# Variants of a minibinder against a BrnT family toxin

The surface covered by the binder on its target, a BrnT family toxin from Pseudomonadota, comprised β-strands rich in aromatic residues, a long acidic loop and part of the C-terminal helix. All structures and outcomes were computed, so the rankings reflect predicted interfaces and not measured affinities.

Target sequence: MQIEHDETKRLKTLQERGLDFARAGEIFDGTEWTWPDDRQDYDEPRFITFGFLDARLVALVWTERNGKCRIISMRKANDREQASYKRAMD

Starting 91-residue minibinder: MSRHEELFEEAVRVARERAGDSELVRRFLELLEEHYEKGNVPPSFLGALIWEVDHKGDIERFLRRIVVMRPNKPNKARKFYEALKELVESQ

In silico complex, binder last:
Amino acid sequence: MQIEHDETKRLKTLQERGLDFARAGEIFDGTEWTWPDDRQDYDEPRFITFGFLDARLVALVWTERNGKCRIISMRKANDREQASYKRAMD
Amino acid sequence: MSRHEELFEEAVRVARERAGDSELVRRFLELLEEHYEKGNVPPSFLGALIWEVDHKGDIERFLRRIVVMRPNKPNKARKFYEALKELVESQ
Repeated sequence: MQIEHDETKRLKTLQERGLDFARAGEIFDGTEWTWPDDRQDYDEPRFITFGFLDARLVALVWTERNGKCRIISMRKANDREQASYKRAMD
Repeated sequence: MSRHEELFEEAVRVARERAGDSELVRRFLELLEEHYEKGNVPPSFLGALIWEVDHKGDIERFLRRIVVMRPNKPNKARKFYEALKELVESQ
């Protein structure tokens, strides 16, 4: 899997949240789940993948472009999302 | 062919390839076609289905998980997600 991202946004997210876009590939380890991000316009499909980085459940927002996984944002999963992930794994 | 239409056709193809004799998947395909023609199916749903089924191979699990993990949906897709949840919970 090929990862791409905006470097300025990678550094900002790393500084503000302690999460590094460059490590996004670690999330796709078979325990992850990909969900549609359709809270926005239907013009461009986006995805949210829930998976683990350093034992923390994170939400990775991305789109597919030219066969690459373009990272848009990365954040900790909120409490509702963590509960939903646990239920889905049951 | 539009990008949305391409996603729809690919989603149908991958779902059929993995349907086996699953009643849930058969009924899902009918629901998907109905709602796609009404404009209720978001491209992101189609893309996520294709991605998860291609990588995990378990469409029934995808369907069961998406209705559990999906919070209140955007108005444009509400009818589709509500119908999908009802279908999954009836199985």

Each mutant was made from, and compared with, the best design at that point, called the template.

## Methionine in place of Ala48 and leucine in place of Glu52

Introducing these edits into helix 3 of the binder decreased its predicted affinity for the target. Both added hydrophobic surface, and the second removed a negative charge. Neither the starting design nor the mutant could be placed reliably on the target, so no contact explained the decline.

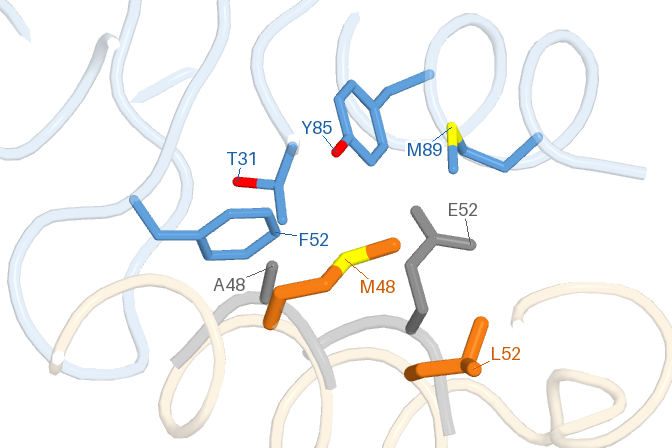
Methionine in place of Ala48 and leucine in place of Glu52, with the old binder overlaid on the new pose, old side chains gray, new ones orange, and target Thr31, Phe52, Tyr85 and Met89 blue. Here and below, any dashes link polar atoms that lie close in one sampled model; a bond that most other predictions lack is treated as absent in the text.

## Phenylalanine in place of Ala48 and valine in place of Lys76

Judged against the template, this pair conferred diminished binding in the prediction. It put an aromatic ring on helix 3 and removed a positive charge from a binder loop. The binding mode remained uncertain, and the effects of the two edits could not be separated.

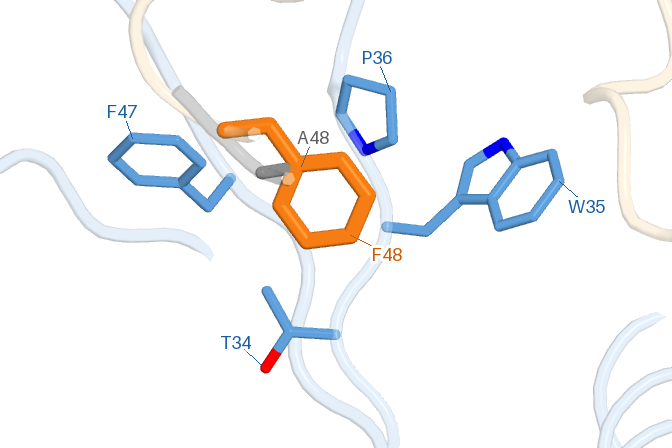
Phenylalanine in place of Ala48, with target Thr34, Trp35, Pro36 and Phe47.

## Valine in place of Ser44 and histidine in place of Pro71

Together, these edits pushed predicted binding downward. The binder lost a hydroxyl from helix 3 and a rigid proline from a loop, but there was again no dependable complex from which to read a cause. The starting design remained the template.

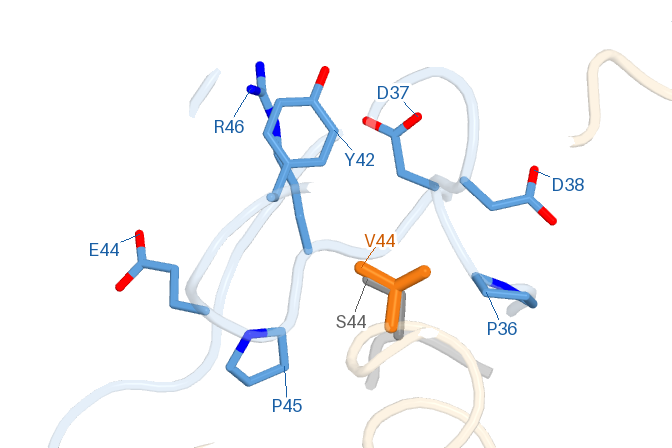
Valine in place of Ser44, with target residues including Pro36, Asp37, Asp38 and Arg46.

## Lysine in place of Pro43 and asparagine in place of Ala77

Introducing this pair greatly increased the binder's predicted affinity. In the now well-defined complex, Lys43 on helix 3 formed a salt bridge with target Asp41, hydrogen-bonded to the backbone of target Tyr42 and lay against target Asp43. Asn77, in a binder loop, only grazed target Asp38.

A flexible, positively charged side chain suits such an acidic loop, which suggested that the lysine contributed more, although neither edit was tested alone. Both were carried forward.

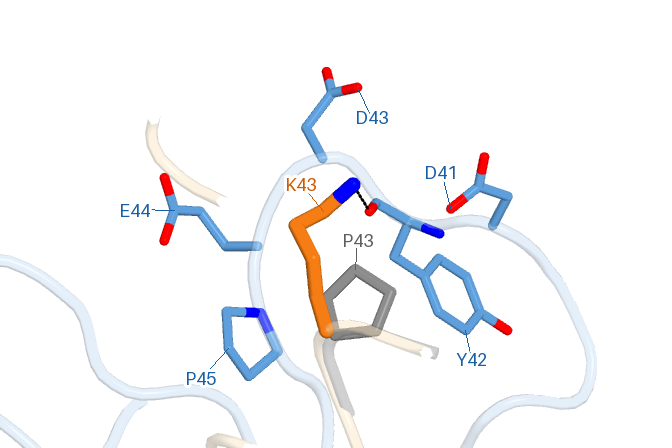
Lysine in place of Pro43, with target residues Asp41 through Pro45.

## Arginine in place of Ser44 and valine in place of Ile66

Relative to the new template, this mutant was predicted to bind far more weakly. Binder Ser44 had rested against target Pro36 and Asp38 and hydrogen-bonded to the target backbone at Asp37 and Arg46. Ile66, on binder helix 4, had covered target Trp35 and Pro36.

The mutant had no reliable placement. Arginine may have been too large for the serine's niche, and the shorter valine may have loosened the hydrophobic packing.

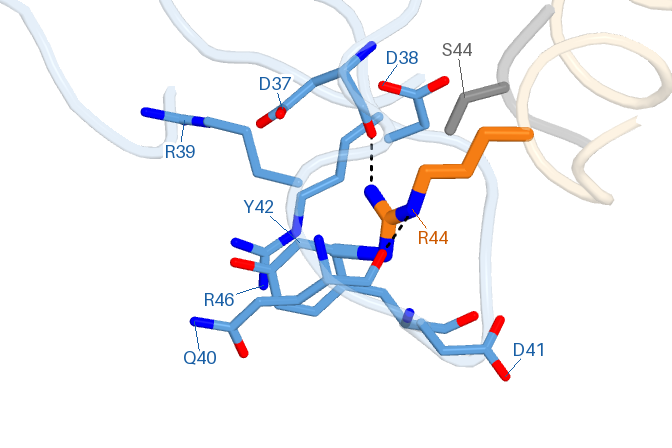
Arginine in place of Ser44, with target Asp37 through Tyr42 and Arg46.

## Tyrosine in place of Arg65 and methionine in place of Pro71

These edits drove computed binding sharply downward. On binder helix 4, Arg65 had contacted target Trp33, Ala88 and Met89 and hydrogen-bonded to the Ala88 backbone. Tyrosine reached target Trp35 but gave up that bond and the Met89 contact. Binder Pro71 had rested on Trp35, whereas methionine found no steady partner.

Elsewhere, binder Arg3 left target Glu44, and binder Lys43 lost its salt bridge and its packing against target Asp43. A new bond from Lys43 to the Asp43 backbone and contact between binder Ala48 and Trp35 apparently did not compensate.

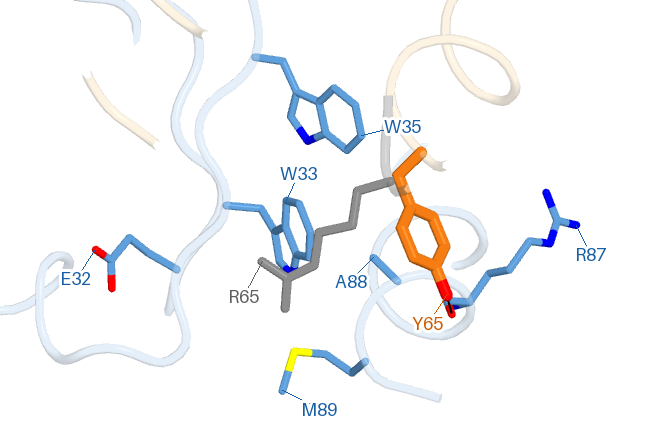
Tyrosine in place of Arg65, with target residues including Trp33, Trp35, Ala88 and Met89.

## Leucine in place of Tyr81

Introducing this single edit into helix 5 greatly decreased predicted affinity. Binder Tyr81 had both packed against and hydrogen-bonded to target Asp38, and with leucine the complex became uncertain. Leucine is shorter and has no hydroxyl to offer a carboxylate, so the loss of this polar anchor was a likely cause.

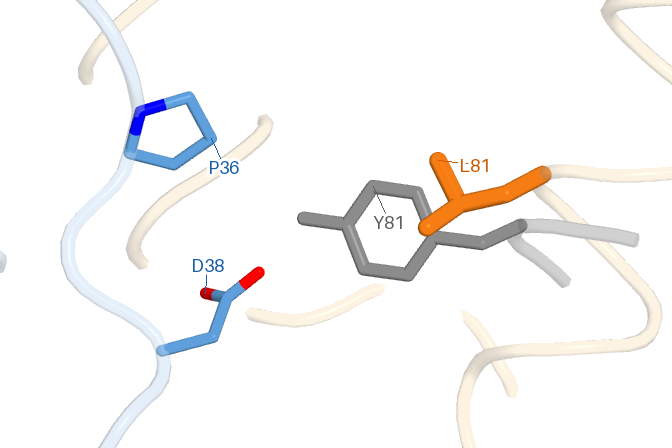
Leucine in place of Tyr81, with target Pro36 and Asp38.

## Phenylalanine in place of Ala48

Judged against the template, this edit on its own conferred much weaker predicted binding. The methyl group of binder Ala48 had fitted against target Pro36 and Phe47, and the mutant could not be positioned with confidence. Although the patch was hydrophobic, it probably had no room for a ring. The earlier mutants with large residues here were consistent with that reading, though each carried a second edit.

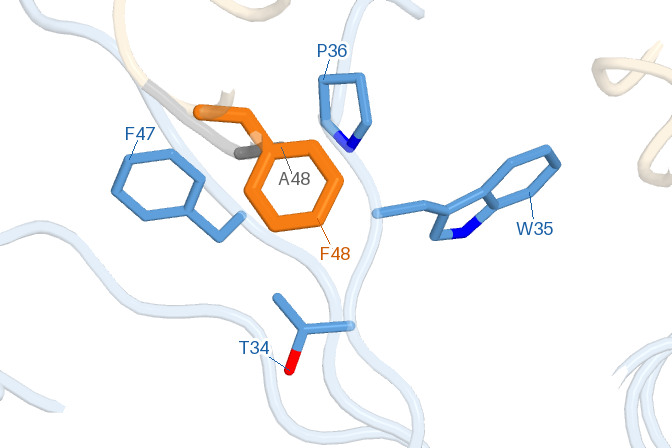
Phenylalanine in place of Ala48, shown with target Thr34 through Pro36 and Phe47.

## Serine in place of Pro42 and arginine in place of Lys76

These two loop edits pushed predicted binding upward. Binder Pro42 had simply leaned on target Asp38, whereas serine hydrogen-bonded to it. Binder Lys76 had scarcely reached target Asp41, whereas arginine lay against both Gln40 and Asp41.

The backbone of binder Val68 also gained a hydrogen bond to target Arg87, while binder Lys56 and Tyr81 lost packing against target Gly30 and Asp38, respectively. A hydroxyl and a broader cationic group both plausibly suited the acidic loop, but their shares were unresolved. This mutant became the template.

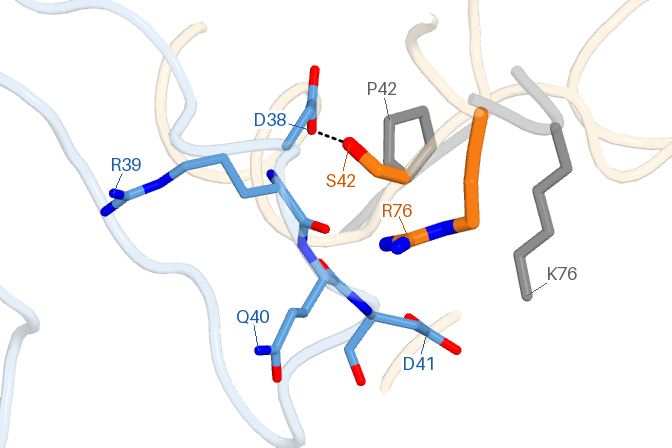
Serine in place of Pro42 and arginine in place of Lys76, with target Asp38 through Asp41.

## Methionine in place of Arg65

Introducing methionine here left predicted affinity about unchanged. It kept the arginine's contacts with target Trp33 and Ala88, and added packing and a backbone hydrogen bond with Trp35. Binder Glu52 and Arg61 gained contact with target Trp33, and binder Lys56 with target Gly30, but binder Val68 parted from target Arg87. Gains and losses seemed to balance, suggesting that the charge at position 65 was dispensable. The template kept arginine.

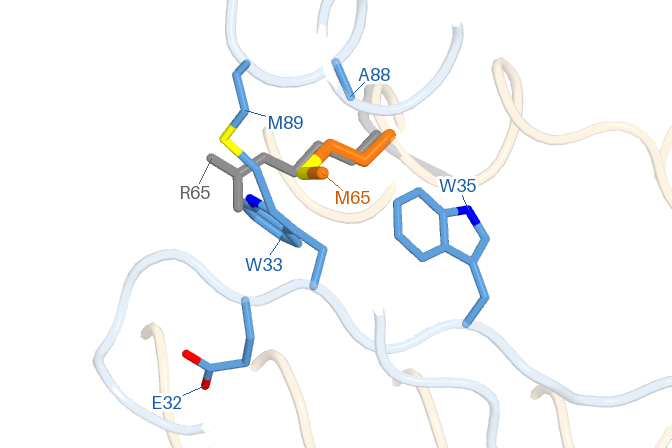
Methionine in place of Arg65, with target Glu32, Trp33, Trp35, Ala88 and Met89.

## Tyrosine in place of Lys43

Compared with the template, this mutant showed diminished binding in the model. Tyrosine lay along target Asp43, Glu44 and Pro45, but replaced neither the lysine's salt bridge to Asp41 nor its bond to the Tyr42 backbone. Binder Val68 also lost its hold on target Arg87. Aromatic packing appeared to be a poor substitute for positive charge beside this loop.

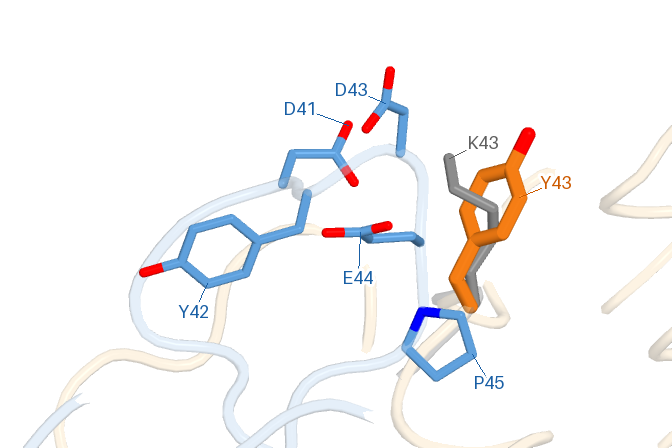
Tyrosine in place of Lys43, with target Asp41 through Pro45.

## Isoleucine in place of Asn72 and lysine in place of Tyr81

This pair moved predicted binding downward. Asn72, in a binder loop, had no persistent contact, and isoleucine only brushed target Arg39. Lysine at binder position 81 lost the hydrogen bond to target Asp38 and made only marginal contact with Trp35. Binder Asn75 gained packing against Asp38, while binder Val68 lost packing against target Arg87.

Lysine's charge thus did not secure a bond to the aspartate. Together with the leucine mutant, this suggested that tyrosine's geometry mattered.

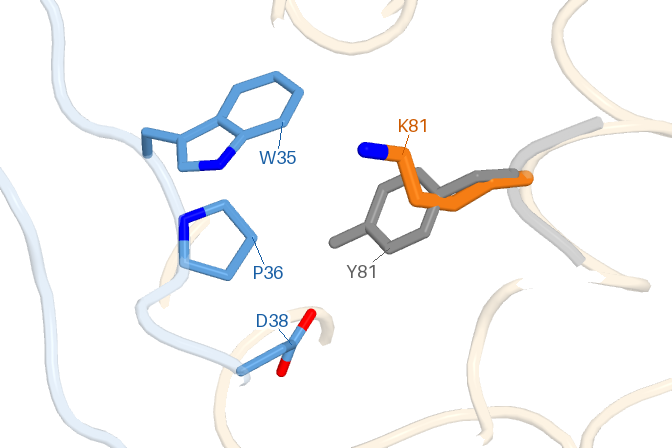
Lysine in place of Tyr81, with target Trp35, Pro36 and Asp38.

## Leucine in place of Met69

Introducing leucine at this loop position left computed affinity essentially the same. Binder Met69 had nestled among target Trp33, Trp35, Phe50 and Ser84, whereas leucine only skimmed Trp35 and Ser84. The contacts did not explain why this loss was tolerated. Methionine was retained.

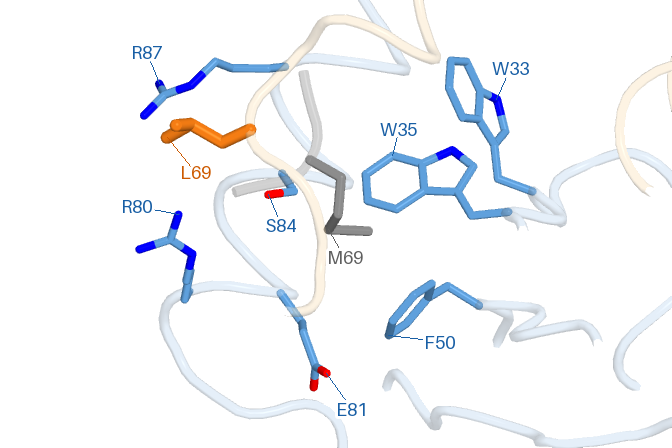
Leucine in place of Met69, with target residues including Trp33, Trp35, Phe50 and Ser84.

## Leucine in place of Glu52 and histidine in place of Asn75

Judged against the template, these edits conferred greatly diminished predicted binding. Binder Glu52 had packed against target Thr34 and hydrogen-bonded to its side chain and backbone, but leucine made no lasting contact. The binder adopted a different pose, in which His75 met target Asp29, whereas the loop's original asparagine had lightly touched Asp38. A leucine side chain cannot hydrogen-bond, so helix 3 may have lost its tether to the target strand, although the histidine could also have contributed.

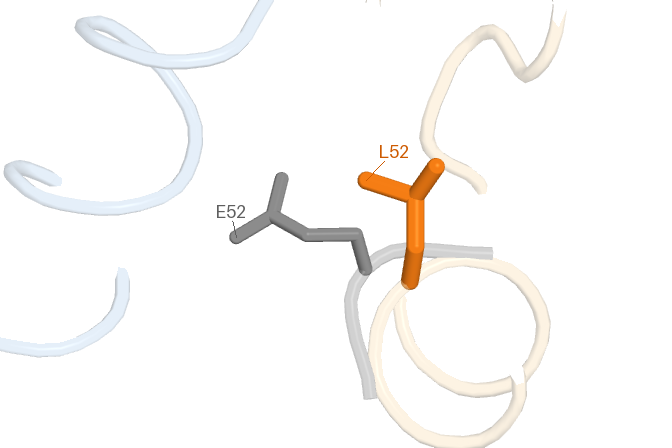
Leucine in place of Glu52, with the old binder overlaid on the new pose and no target residue near enough to draw.

## Tyrosine in place of Gly47 and histidine in place of Asn75

These edits pushed predicted binding steeply downward, despite added local contacts. Gly47, on binder helix 3, had hardly met target Pro45 and Phe47; tyrosine packed against both and hydrogen-bonded to target Glu64. Binder His75 also sat more firmly on target Asp38 than asparagine had.

On binder helix 1, however, Arg3 lost its salt bridge and packing with target Glu44, and Leu7 left target Pro45. The bulky tyrosine may have displaced that helix, but His75, common to this mutant and the previous one, could not be excluded as a cause.

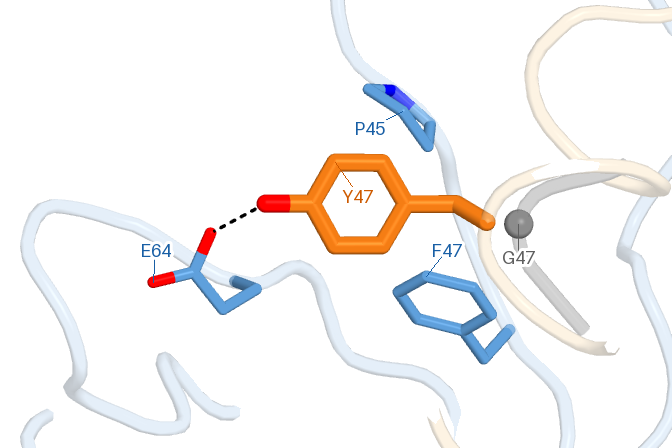
Tyrosine in place of Gly47, with target Pro45, Phe47 and Glu64.

## Glycine in place of Lys43 and phenylalanine in place of Trp51

Introducing both edits into helix 3 greatly decreased predicted affinity. Glycine lost the lysine's interactions with target Asp41, Tyr42 and Asp43 and merely grazed Pro45. Phenylalanine, though smaller than tryptophan, kept the same target partners: Met1, Phe28, Thr34 and Trp62. Binder Arg3 also separated from target Glu44, and binder Val68 lost its bond to target Arg87. The contacts pointed mainly to the missing lysine, without ruling out a cost from the smaller ring.

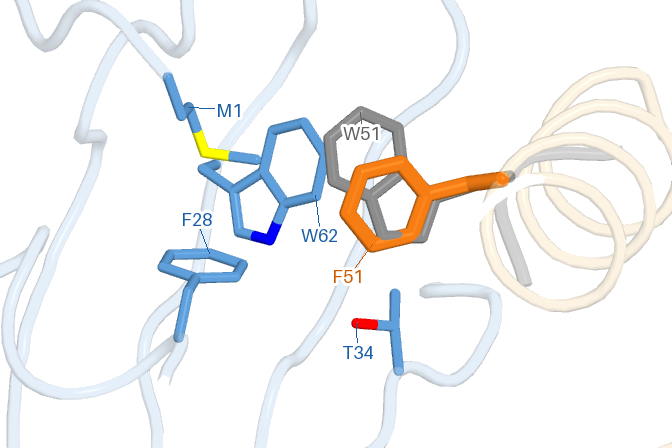
Phenylalanine in place of Trp51, with target Met1, Phe28, Thr34 and Trp62.

## Asparagine in place of Glu52

Against the template, this edit conferred improved predicted binding. Asparagine kept the hydrogen bond to the backbone of target Thr34, gave up the glutamate's other contacts with that residue and settled against target Trp33. Binder Val68 lost its bond to target Arg87. A short, neutral amide may have served the strand while removing negative charge near an acidic surface. The edit was kept.

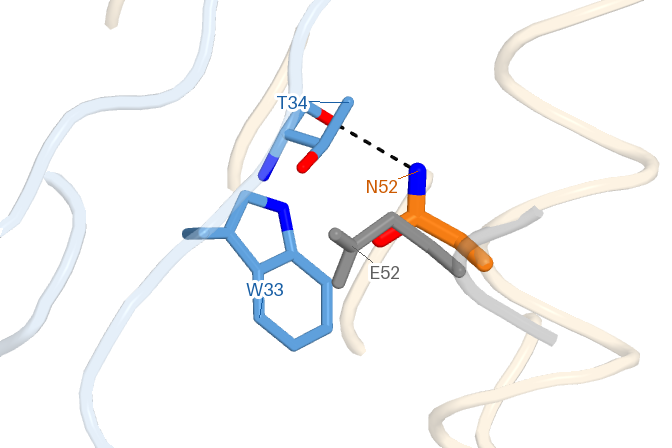
Asparagine in place of Glu52, with target Trp33 and Thr34.

## The final design and the target's preferences

The Asn52 mutant ranked best overall and was predicted to bind far better than the starting design, with a confidently modelled interface. It differed from the start by Ser42, Lys43, Asn52, Arg76 and Asn77.

Final sequence: MSRHEELFEEAVRVARERAGDSELVRRFLELLEEHYEKGNVSKSFLGALIWNVDHKGDIERFLRRIVVMRPNKPNRNRKFYEALKELVESQ

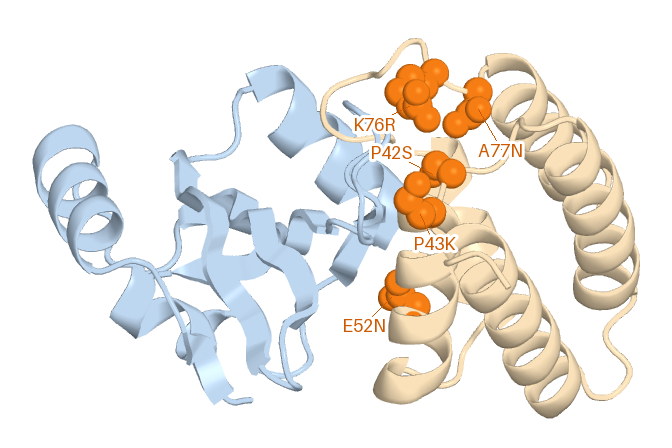
The whole final complex, with the target pale blue, the binder pale orange and side chains that differ from the start as orange spheres.

Along the target's acidic loop, the predictions favored positive charges and hydrogen-bond donors. Binder Lys43 and Arg76 met target Asp41, binder Arg3 paired with target Glu44, binder Ser42 and Tyr81 bonded to target Asp38, and binder Ser44 engaged the loop's backbone. Single edits supported Lys43 and Tyr81 most directly.

Over the target's strands, they favored a small side chain at binder position 48 and a neutral amide at 52. Binder Trp51, Ile66, Met69 and Pro71 covered the aromatic surface, and methionine at 65 or leucine at 69 was tolerated.

The predictions disfavored removing the charge at binder position 43, replacing Tyr81 with leucine, or placing a ring at 48. On the weaker evidence of paired edits, they also disfavored larger residues at 44 or 47, leucine at 52, histidine at 75 and replacement of Pro71.